# Side-chain replacements in an antibody Fv designed against a bacterial hydrolase

The starting design is an antibody Fv modelled against a bacterial protein annotated as an arginase/agmatinase/formimionoglutamate hydrolase, possibly a single domain of it.

Target sequence: MDTVRLQGRLICRDSQEAAIVAAHLPQQIELTRAEPGCISFAVDATEDPLVWTVDEEFEDAASFRAHQERVRDSDWGRATERIERAYTIDGL

Starting design: VH: QVQLVQSGAEVKKPGASVKVSCKAFGYVFTRKKMHWVRQAPGQGLEWVGWIVIAFGLTNYAQKFQGRVTMTRDTSISTAYMELSRLRSDDTAVYYCARLSDDDFNVIIWGQGTMVTVSS VL: DIQMTQSPSSVSASVGDRVTIACRASESIFGDANWYQQRPGKAPQLLIYATSNLYSGVPSRFSGSGSGTDFTLTINSLQPEDFATYYCQQDFYGVLTFGGGTKLEIK

Folding the sequences together gives this model.
């Protein structure tokens, strides 16, 4: 059984985008960590106020797909849709 | 006006390396990914990888792992792609492109750089 | 890796015809696809982004649709300037995958 791991950075253009991330992140963390098949989910601030690191791990491709579908239709997904992402994904 | 201008055509022998440059004009070069895409004669488009300009973080398509290196020089707004151990099937036009959406949905391709690998 | 399979590889059609090009992604993740037009000797140009949105300056005869793994590009009332190769493309957090292309030839 192959886990799925997503790693990378969320890169904001300006302070307005950074404020959006900060405002929505607590709920995104809570909801994601409660999802079946979520092994870990971390989005951490960096020394650059416009950049967060992202590290996610899910038990399998099915749980990762379910997570992505929920995120797409979530307040987090809508609010952060245009924010630049630089991710790598292993296990798909 | 936003523009990506690439270095000129190259002719190389098998086993050599090539380094293609891509200079950006008319936008803030940092905070965006630069993609590299190639197209062999008569063939489709093939993604090579990206570089996050601000951090130098890269992601390469698996086919090119170990042979491609992407770098940038932010002082002159220029991205680079170097491909080593060239083979004849690396003959292609190599494009740099900004393909991420911005506030204004600006999608920009460079003019392309023909790299010919022949013995 | 995500793969996109594009069909047909070529199509011949007459001016005024309706042409549909299909694209299938290997994974259902993040459902959006883009479409590019490439004329001979030119860099690709964006036609459709996020599955169904026309890029600035693109004629309304172009439309896109799809969801999940299945996406289509439709050209209503084909014009002579539409002779080109068309590519679907998926952008999964900046990781790009292109379809193999469809060459549209005018009869």
């Amino acid at each position: 059984m192959d886990t799925v791991r997503l790693q990378g950075r969320l890169i904001c253009r300006d302070s307005q985008e950074a404020a959006i991330v900060a405002a929505h992140l607590p709920q995104q963390i809570e909801l994601t960590r409660a999802e079946p098949g979520c092994i870990s989910f971390a989005v951490d601030a960096t020394e650059d106020p416009l950049v967060w690191t992202v590290d996610e791990e899910f038990e399998d491709a099915a749980s990762f797909r379910a997570h992505q579908e929920r995120v797409r239709d979530s307040d987090w997904g809508r609010a952060t849709e245009r924010i630049e992402r630089a991710y790598t994904i292993d296990g798909l | 006006q936003v523009q990506l201008v690439q270095s000129g055509a190259e002719v190389k022998k098998p086993g050599a390396s090539v380094k293609v440059s891509c200079k950006a004009f008319g936008y803030v070069f940092t905070r965006k990914k630069m993609h590299w895409v190639r197209q062999a004669p008569g063939q489709g488009l093939e993604w090579v990888g990206w570089i996050v300009i601000a951090f130098g973080l890269t992601n390469y398509a698996q086919k090119f792992q170990g042979r491609v290196t992407m770098t940038r020089d932010t002082s002159i707004s220029t991205a680079y792609m170097e491909l080593s151990r060239l083979r004849s099937d690396d003959t292609a036009v190599y494009y740099c492109a900004r393909l991420s959406d911005d506030d204004f949905n600006v999608i920009i391709w460079g003019q392309g750089t023909m790299v010919t690998v022949s013995s | 890796d995500i793969q996109m399979t594009q069909s047909p590889s070529s199509v011949s059609a007459s001016v005024g015809d309706r042409v549909t090009i299909a694209c299938r992604a290997s994974e259902s993740i993040f459902g959006d696809a883009n479409w590019y037009q490439q004329r001979p000797g030119k860099a690709p140009q964006l036609l459709i982004y996020a599955t169904s949105n026309l890029y600035s300056g693109v004629p309304s005869r172009f439309s896109g649709s799809g969801s999940g793994t299945d996406f289509t590009l439709t050209i209503n009332s084909l014009q002579p300037e539409d002779f080109a190769t068309y590519y679907c493309q998926q952008d999964f957090y900046g990781v790009l995958t292109f379809g193999g292309g469809t060459k549209l030839e005018i009869k």

All structures and outcomes here come from computation, not from measurements of affinity. Numbering is sequential along each chain, and binder residues are labelled heavy-chain or light-chain.

The heavy chain lies mainly across the target's strands. Heavy-chain Arg31 and Lys33 form salt bridges with target Asp48 and Glu84, while heavy-chain Trp50, Val52, Phe55 and Asn59 rest against target Ala86, Ile11, Val51 and Thr88, respectively. Light-chain Glu27 and Ile29 meet the target helix around Arg65, and light-chain Phe92 and Tyr93 span that helix and a neighboring strand. Each variant is built on and compared with the best design so far, called the template.

## Heavy-chain D102P

Heavy-chain Asp102, in CDR-H3, only grazes target Arg82. Its replacement by proline is computed to be strongly favorable, and the variant becomes the template. Proline has no lasting target contact, but heavy-chain Phe29 and Arg31 now meet target Arg13 and Ile11. The benefit may be indirect, arising from a stiffer loop.

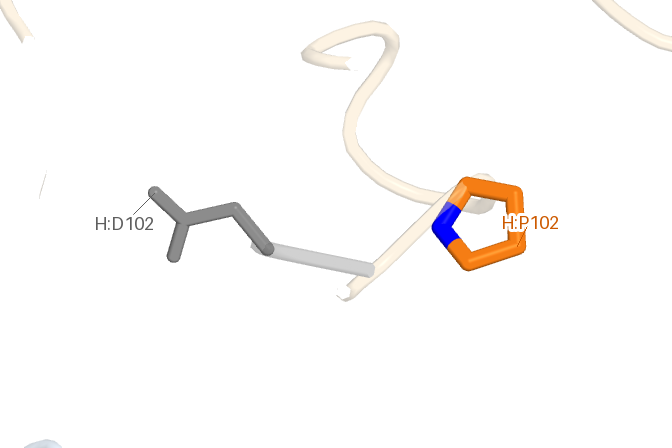
Heavy-chain D102P, with the old binder laid onto the new pose, the old side chain gray and the new orange; target residues, blue in close-ups, are too distant to appear. These views use one predicted model apiece and draw its polar contacts as dashes; the description keeps to bonds found in a majority of the models.

## Heavy-chain S100R

Arginine replaces heavy-chain Ser100, a CDR-H3 residue hydrogen-bonded to target Glu84. The change is predicted to weaken binding and is set aside. Arginine merely brushes target Glu81, and heavy-chain Asp101 loses its salt bridge to target Arg13, suggesting that the long cation disturbs its neighbors.

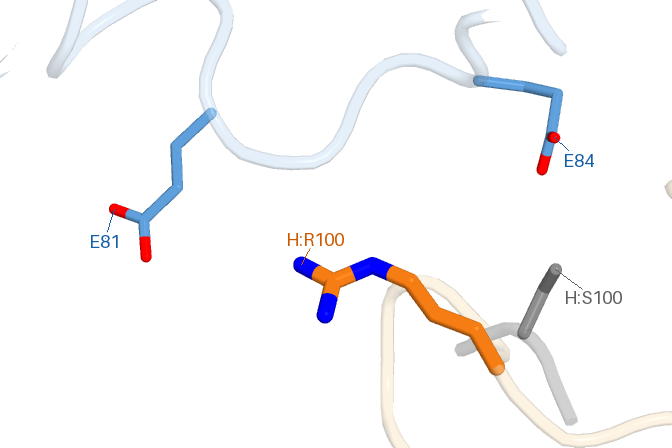
Heavy-chain S100R with target Glu81 and Glu84.

## Heavy-chain R31V + K33H

In CDR-H1, heavy-chain Arg31 contacts target Ile11 and Asp48, while heavy-chain Lys33 engages target Glu84 and the Arg85 backbone. Replacing them with valine and histidine is predicted to be very harmful, so the template stands. No reliable pose emerges. Removing both salt bridges is a plausible cause, although the replacements cannot be judged separately.

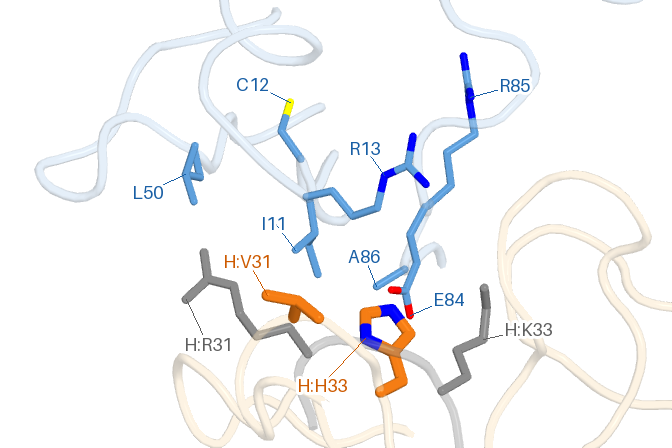
Heavy-chain R31V + K33H near target Ile11, Arg13, Glu84 and Arg85.

## Light-chain I29D

Light-chain Ile29, in CDR-L1, lies against target Arg65 and Glu69, and its backbone hydrogen-bonds to target Arg72. Aspartate here is computed to be unfavorable and is not kept. It holds no steady contact, probably because a short carboxylate cannot supply isoleucine's nonpolar packing against the helix.

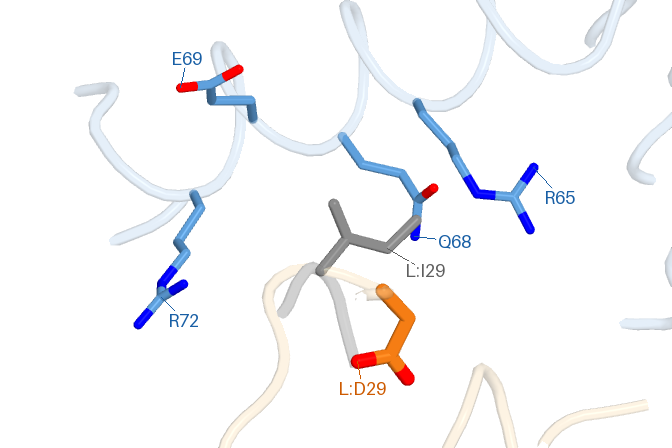
Light-chain I29D with target Arg65, Gln68, Glu69 and Arg72.

## Heavy-chain F55Y + L57I

This CDR-H2 variant adds a hydroxyl to heavy-chain Phe55, which touches target Ile11 and Val51, and moves the branch point of heavy-chain Leu57, which touches target Arg9. Predicted binding weakens sharply, and the pair is dropped. The complex cannot be modelled with confidence. A hydroxyl may be costly on that nonpolar patch, but either replacement could be responsible.

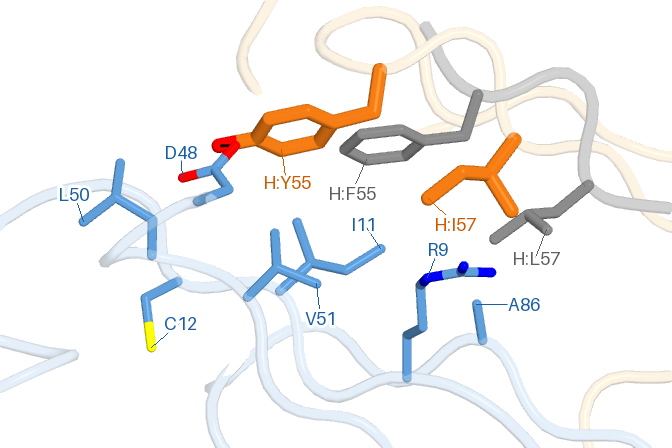
Heavy-chain F55Y + L57I near target Arg9, Ile11 and Val51.

## Light-chain Y93R

Light-chain Tyr93, in CDR-L3, sits among target Leu6, Gln68, Arg85 and Tyr87 and hydrogen-bonds to the glutamine. Arginine is computed to be highly unfavorable, so tyrosine stays. With no dependable pose to inspect, repulsion from target Arg85 is only a possibility.

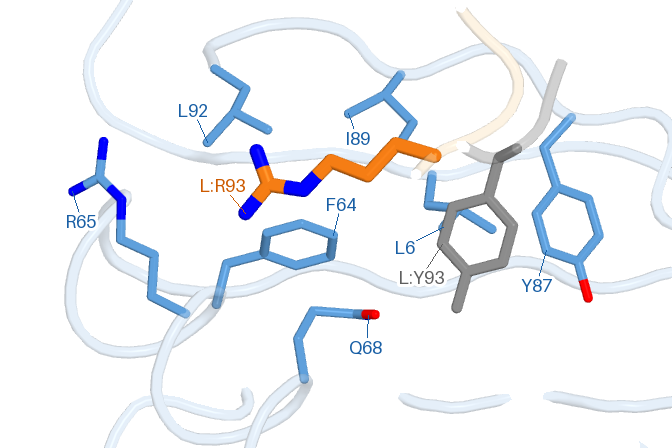
Light-chain Y93R laid onto the earlier design's pose, near target Leu6, Gln68 and Tyr87.

## Light-chain I29E

Glutamate takes the place of light-chain Ile29 beside target Arg65, Glu69 and Arg72. It is predicted to be harmful and is discarded. The new residue has no persistent partner, and light-chain Tyr93 loses its hold on target Gln68. Since both acids fare poorly, charge seems a likelier problem than length.

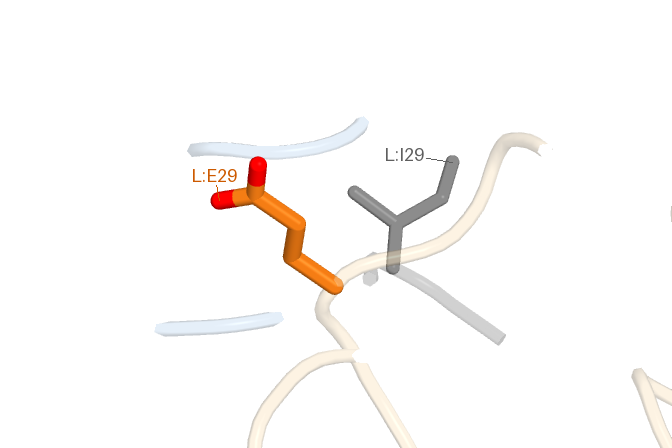
Light-chain I29E, with the old binder laid onto the new pose and no target residue near enough to draw.

## Heavy-chain V52F + light-chain F92R

Heavy-chain Val52, in marginal contact with target Ala86, becomes phenylalanine, while light-chain Phe92, nestled against target Phe64, Gln68 and Ile89, becomes arginine. Together they are predicted to weaken binding greatly, and neither is retained. The new ring reaches target Ile11, Glu84 and Ala86, whereas the arginine only hydrogen-bonds to target Gln68. Heavy-chain Lys32 and Lys33 each lose a contact with target Glu84. Crowding there, or lost hydrophobic packing by the light chain, could explain the result.

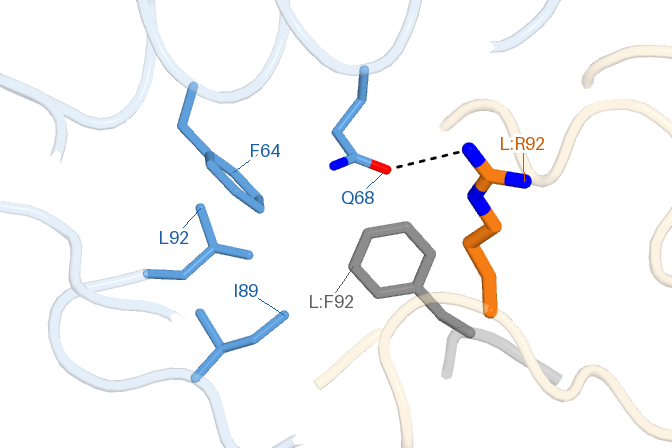
Light-chain F92R with target Phe64, Gln68, Ile89 and Leu92.

## Heavy-chain W50M

Heavy-chain Trp50, in CDR-H2, covers target Ala86. Methionine in its place is predicted to be very harmful, leaving the template unchanged. The Fv has no convincing placement, perhaps because a flexible chain cannot fill the space that the broad indole occupies over a small residue.

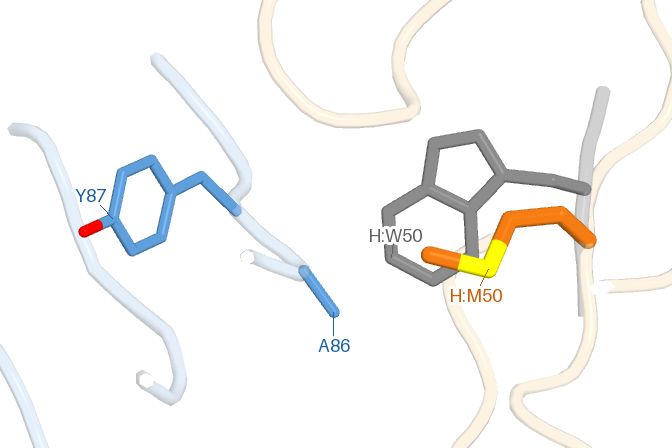
Heavy-chain W50M with target Ala86 and Tyr87.

## Heavy-chain D101G

Glycine removes the CDR-H3 carboxylate of heavy-chain Asp101, which pairs with target Arg13. This is computed to be strongly unfavorable, and aspartate remains. Glycine makes no stable contact, although hydrogen bonds appear elsewhere, to the backbone of target Tyr87 and Leu92. The missing salt bridge and a looser loop may both contribute.

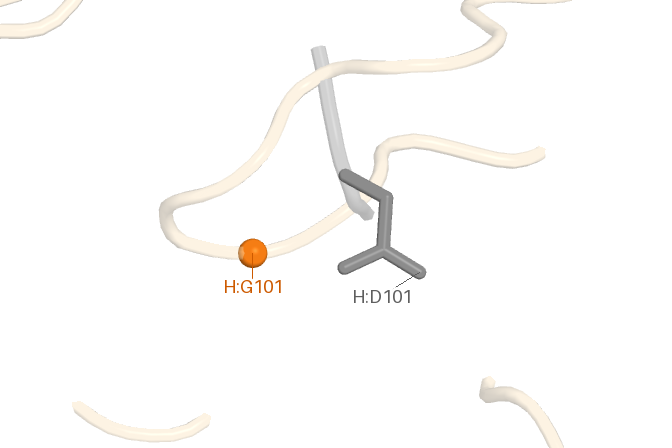
Heavy-chain D101G, with the old binder laid onto the new pose and no target residue within drawing range.

## Heavy-chain K32R

Heavy-chain Lys32, in CDR-H1, forms a salt bridge with target Glu84 while lying near the positive charge of target Arg13. Exchanging it for arginine is predicted to weaken binding severely, so lysine is kept. No trustworthy pose results. Because charge is conserved, the bulkier guanidinium may simply fit poorly here.

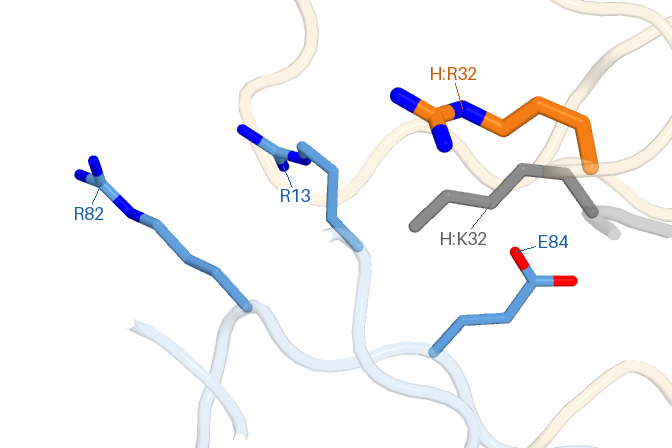
Heavy-chain K32R with target Arg13, Arg82 and Glu84.

## Heavy-chain F29N + light-chain I29M

Asparagine replaces heavy-chain Phe29, which leans from CDR-H1 onto target Arg13, and methionine replaces light-chain Ile29 at target Arg65, Glu69 and Arg72. The combination is predicted to be helpful and becomes the template. Asparagine has no steady partner, while methionine settles against target Phe64, Arg65, Gln68 and Leu92. Its reach into this more hydrophobic patch is a plausible reason, but neither replacement is tested alone.

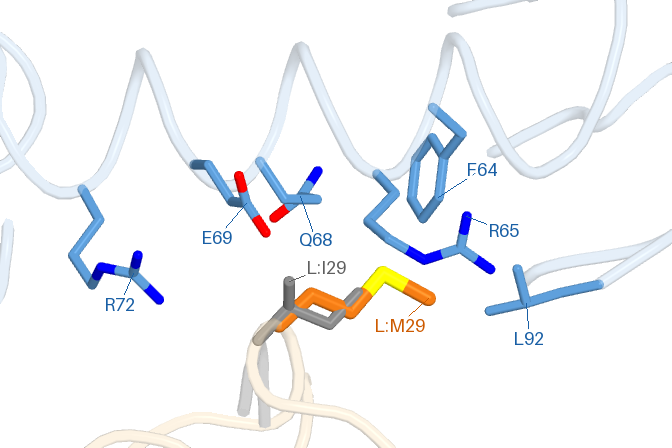
Light-chain I29M near target Phe64, Arg65, Gln68 and Leu92.

## Heavy-chain L57G

Heavy-chain Leu57 rests on target Arg9. Trimming it to glycine is predicted to be harmless but brings no gain, so the template keeps leucine. The contact disappears and thus seems dispensable. This casts suspicion on heavy-chain F55Y in the earlier pair, without isolating it.

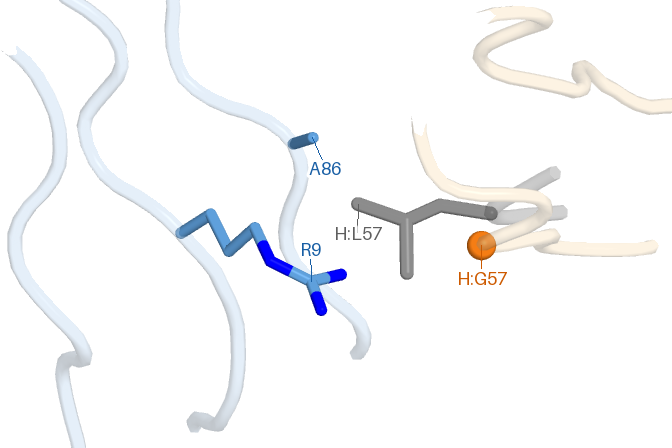
Heavy-chain L57G with target Arg9 and Ala86.

## Heavy-chain K32H + light-chain M29G

Heavy-chain Lys32, now lying against target Glu84, becomes histidine, and light-chain Met29, touching target Phe64, Arg65, Gln68 and Leu92, becomes glycine. The variant is computed to be unfavorable and is not adopted. Histidine still meets target Glu84, but glycine only skims the helix. Lost methionine packing may be the cost, though histidine could share in it.

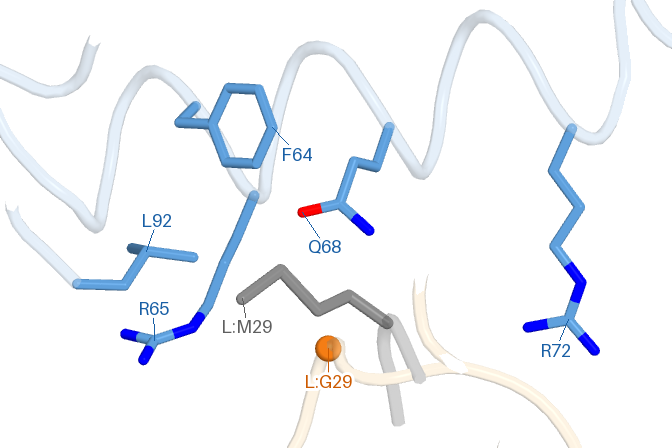
Light-chain M29G near target Phe64, Arg65, Gln68 and Leu92.

## Heavy-chain L57T + S100N

Threonine replaces heavy-chain Leu57 at target Arg9, and asparagine replaces heavy-chain Ser100 at target Glu84. Predicted binding is essentially unchanged, and the template stays. Threonine makes scant contact and asparagine none that persists. Heavy-chain Lys32 regains its salt bridge to target Glu84, possibly compensating.

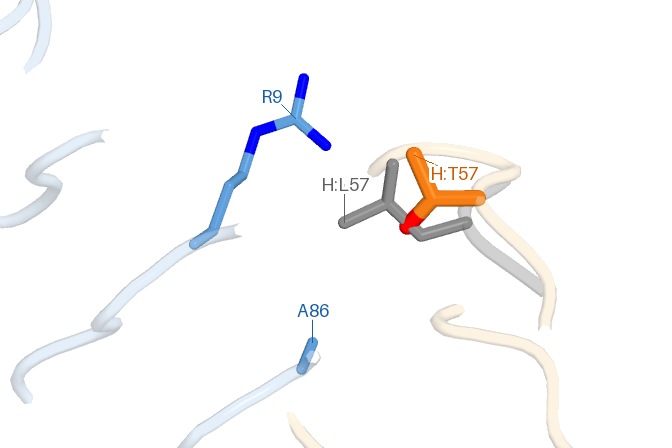
Heavy-chain L57T with target Arg9 and Ala86.

## Light-chain Y93F

Phenylalanine lacks the hydroxyl of light-chain Tyr93, a residue that hydrogen-bonds to target Gln68 and also touches target Leu6, Arg85, Tyr87 and Ile89. This replacement is computed to be neutral and is not carried forward. The ring still lies against all but target Leu6, so the hydrogen bond appears to add little.

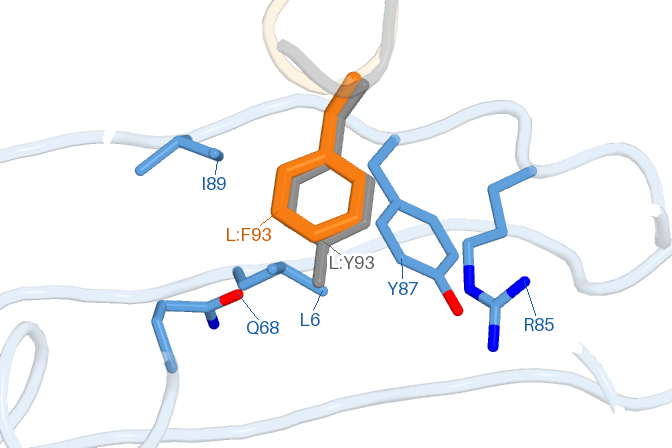
Light-chain Y93F with target Leu6, Gln68, Arg85, Tyr87 and Ile89.

## Heavy-chain S100A

Alanine replaces heavy-chain Ser100, the hydrogen-bond partner of target Glu84. The change is predicted to be harmless, without displacing the template. Alanine makes no regular contact, while heavy-chain Lys32 again pairs with target Glu84. Arginine's earlier penalty at heavy-chain position 100 therefore probably reflects bulk or charge more than the lost bond.

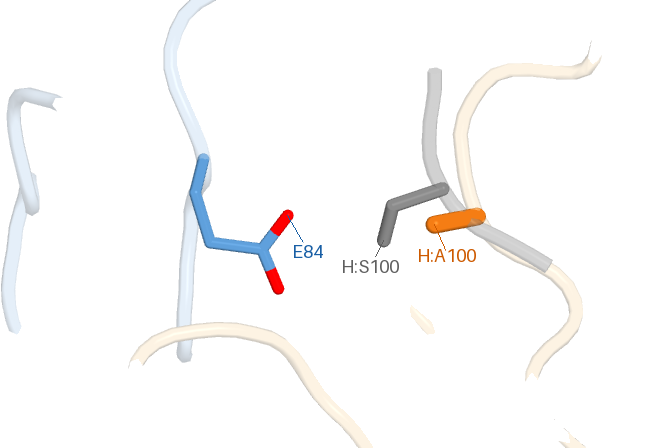
Heavy-chain S100A with target Glu84.

## Heavy-chain F104Y + light-chain Y93Q

Heavy-chain Phe104, which extends from CDR-H3 onto target Arg13 and Arg82, becomes tyrosine, and light-chain Tyr93, between target Gln68 and the strand bearing Tyr87, becomes glutamine. The computed effect is about neutral, and neither is adopted. The new tyrosine only grazes target Arg82. Glutamine preserves the hydrogen bond to target Gln68 and packing against target Tyr87 and Ile89, which may let it stand in for the ring.

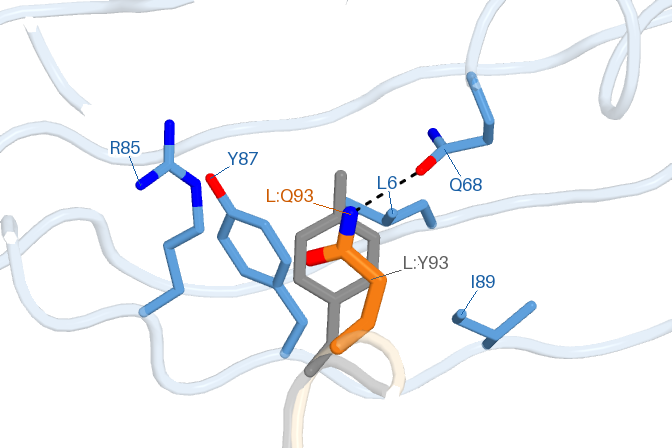
Light-chain Y93Q with target Leu6, Gln68, Arg85, Tyr87 and Ile89.

## Heavy-chain F29N + D102P + light-chain I29M

The best design overall carries these three replacements. It has a confidently modelled interface and is computed to be far more favorable than the start.

Final design: VH: QVQLVQSGAEVKKPGASVKVSCKAFGYVNTRKKMHWVRQAPGQGLEWVGWIVIAFGLTNYAQKFQGRVTMTRDTSISTAYMELSRLRSDDTAVYYCARLSDPDFNVIIWGQGTMVTVSS VL: DIQMTQSPSSVSASVGDRVTIACRASESMFGDANWYQQRPGKAPQLLIYATSNLYSGVPSRFSGSGSGTDFTLTINSLQPEDFATYYCQQDFYGVLTFGGGTKLEIK

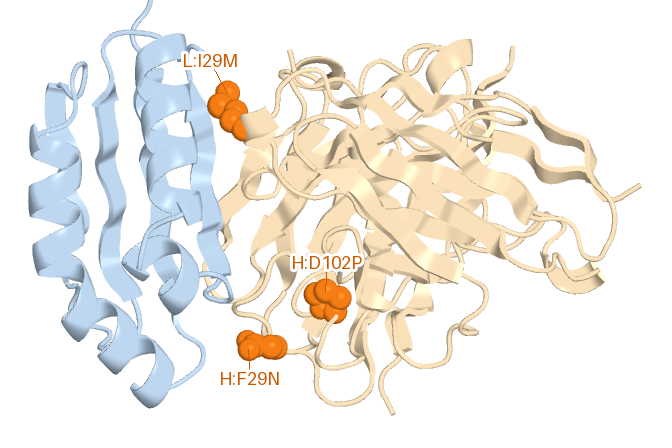
The whole final complex, with the target pale blue, the binder pale orange and side chains that differ from the start as orange spheres.

The predictions favor a binder that matches the target's charges: aspartate at heavy-chain 101 for target Arg13, lysine rather than arginine at heavy-chain 32 and, on the evidence of a paired replacement, heavy-chain Arg31 and Lys33 for target Asp48 and Glu84. They also favor proline at heavy-chain 102, probably for loop shape, and tryptophan at heavy-chain 50 over target Ala86. Light-chain 29 suits a sizeable nonpolar side chain against the helix. Less certainly, phenylalanines at heavy-chain 55 and light-chain 92 suit the hydrophobic patches around target Ile11 and Phe64.

Heavy-chain 57 tolerates smaller residues, heavy-chain 100 small neutral ones, and light-chain 93 phenylalanine or, in a paired variant, glutamine. The predictions disfavor acids at light-chain 29, glycine at heavy-chain 101, and arginine at heavy-chain 100 or light-chain 93.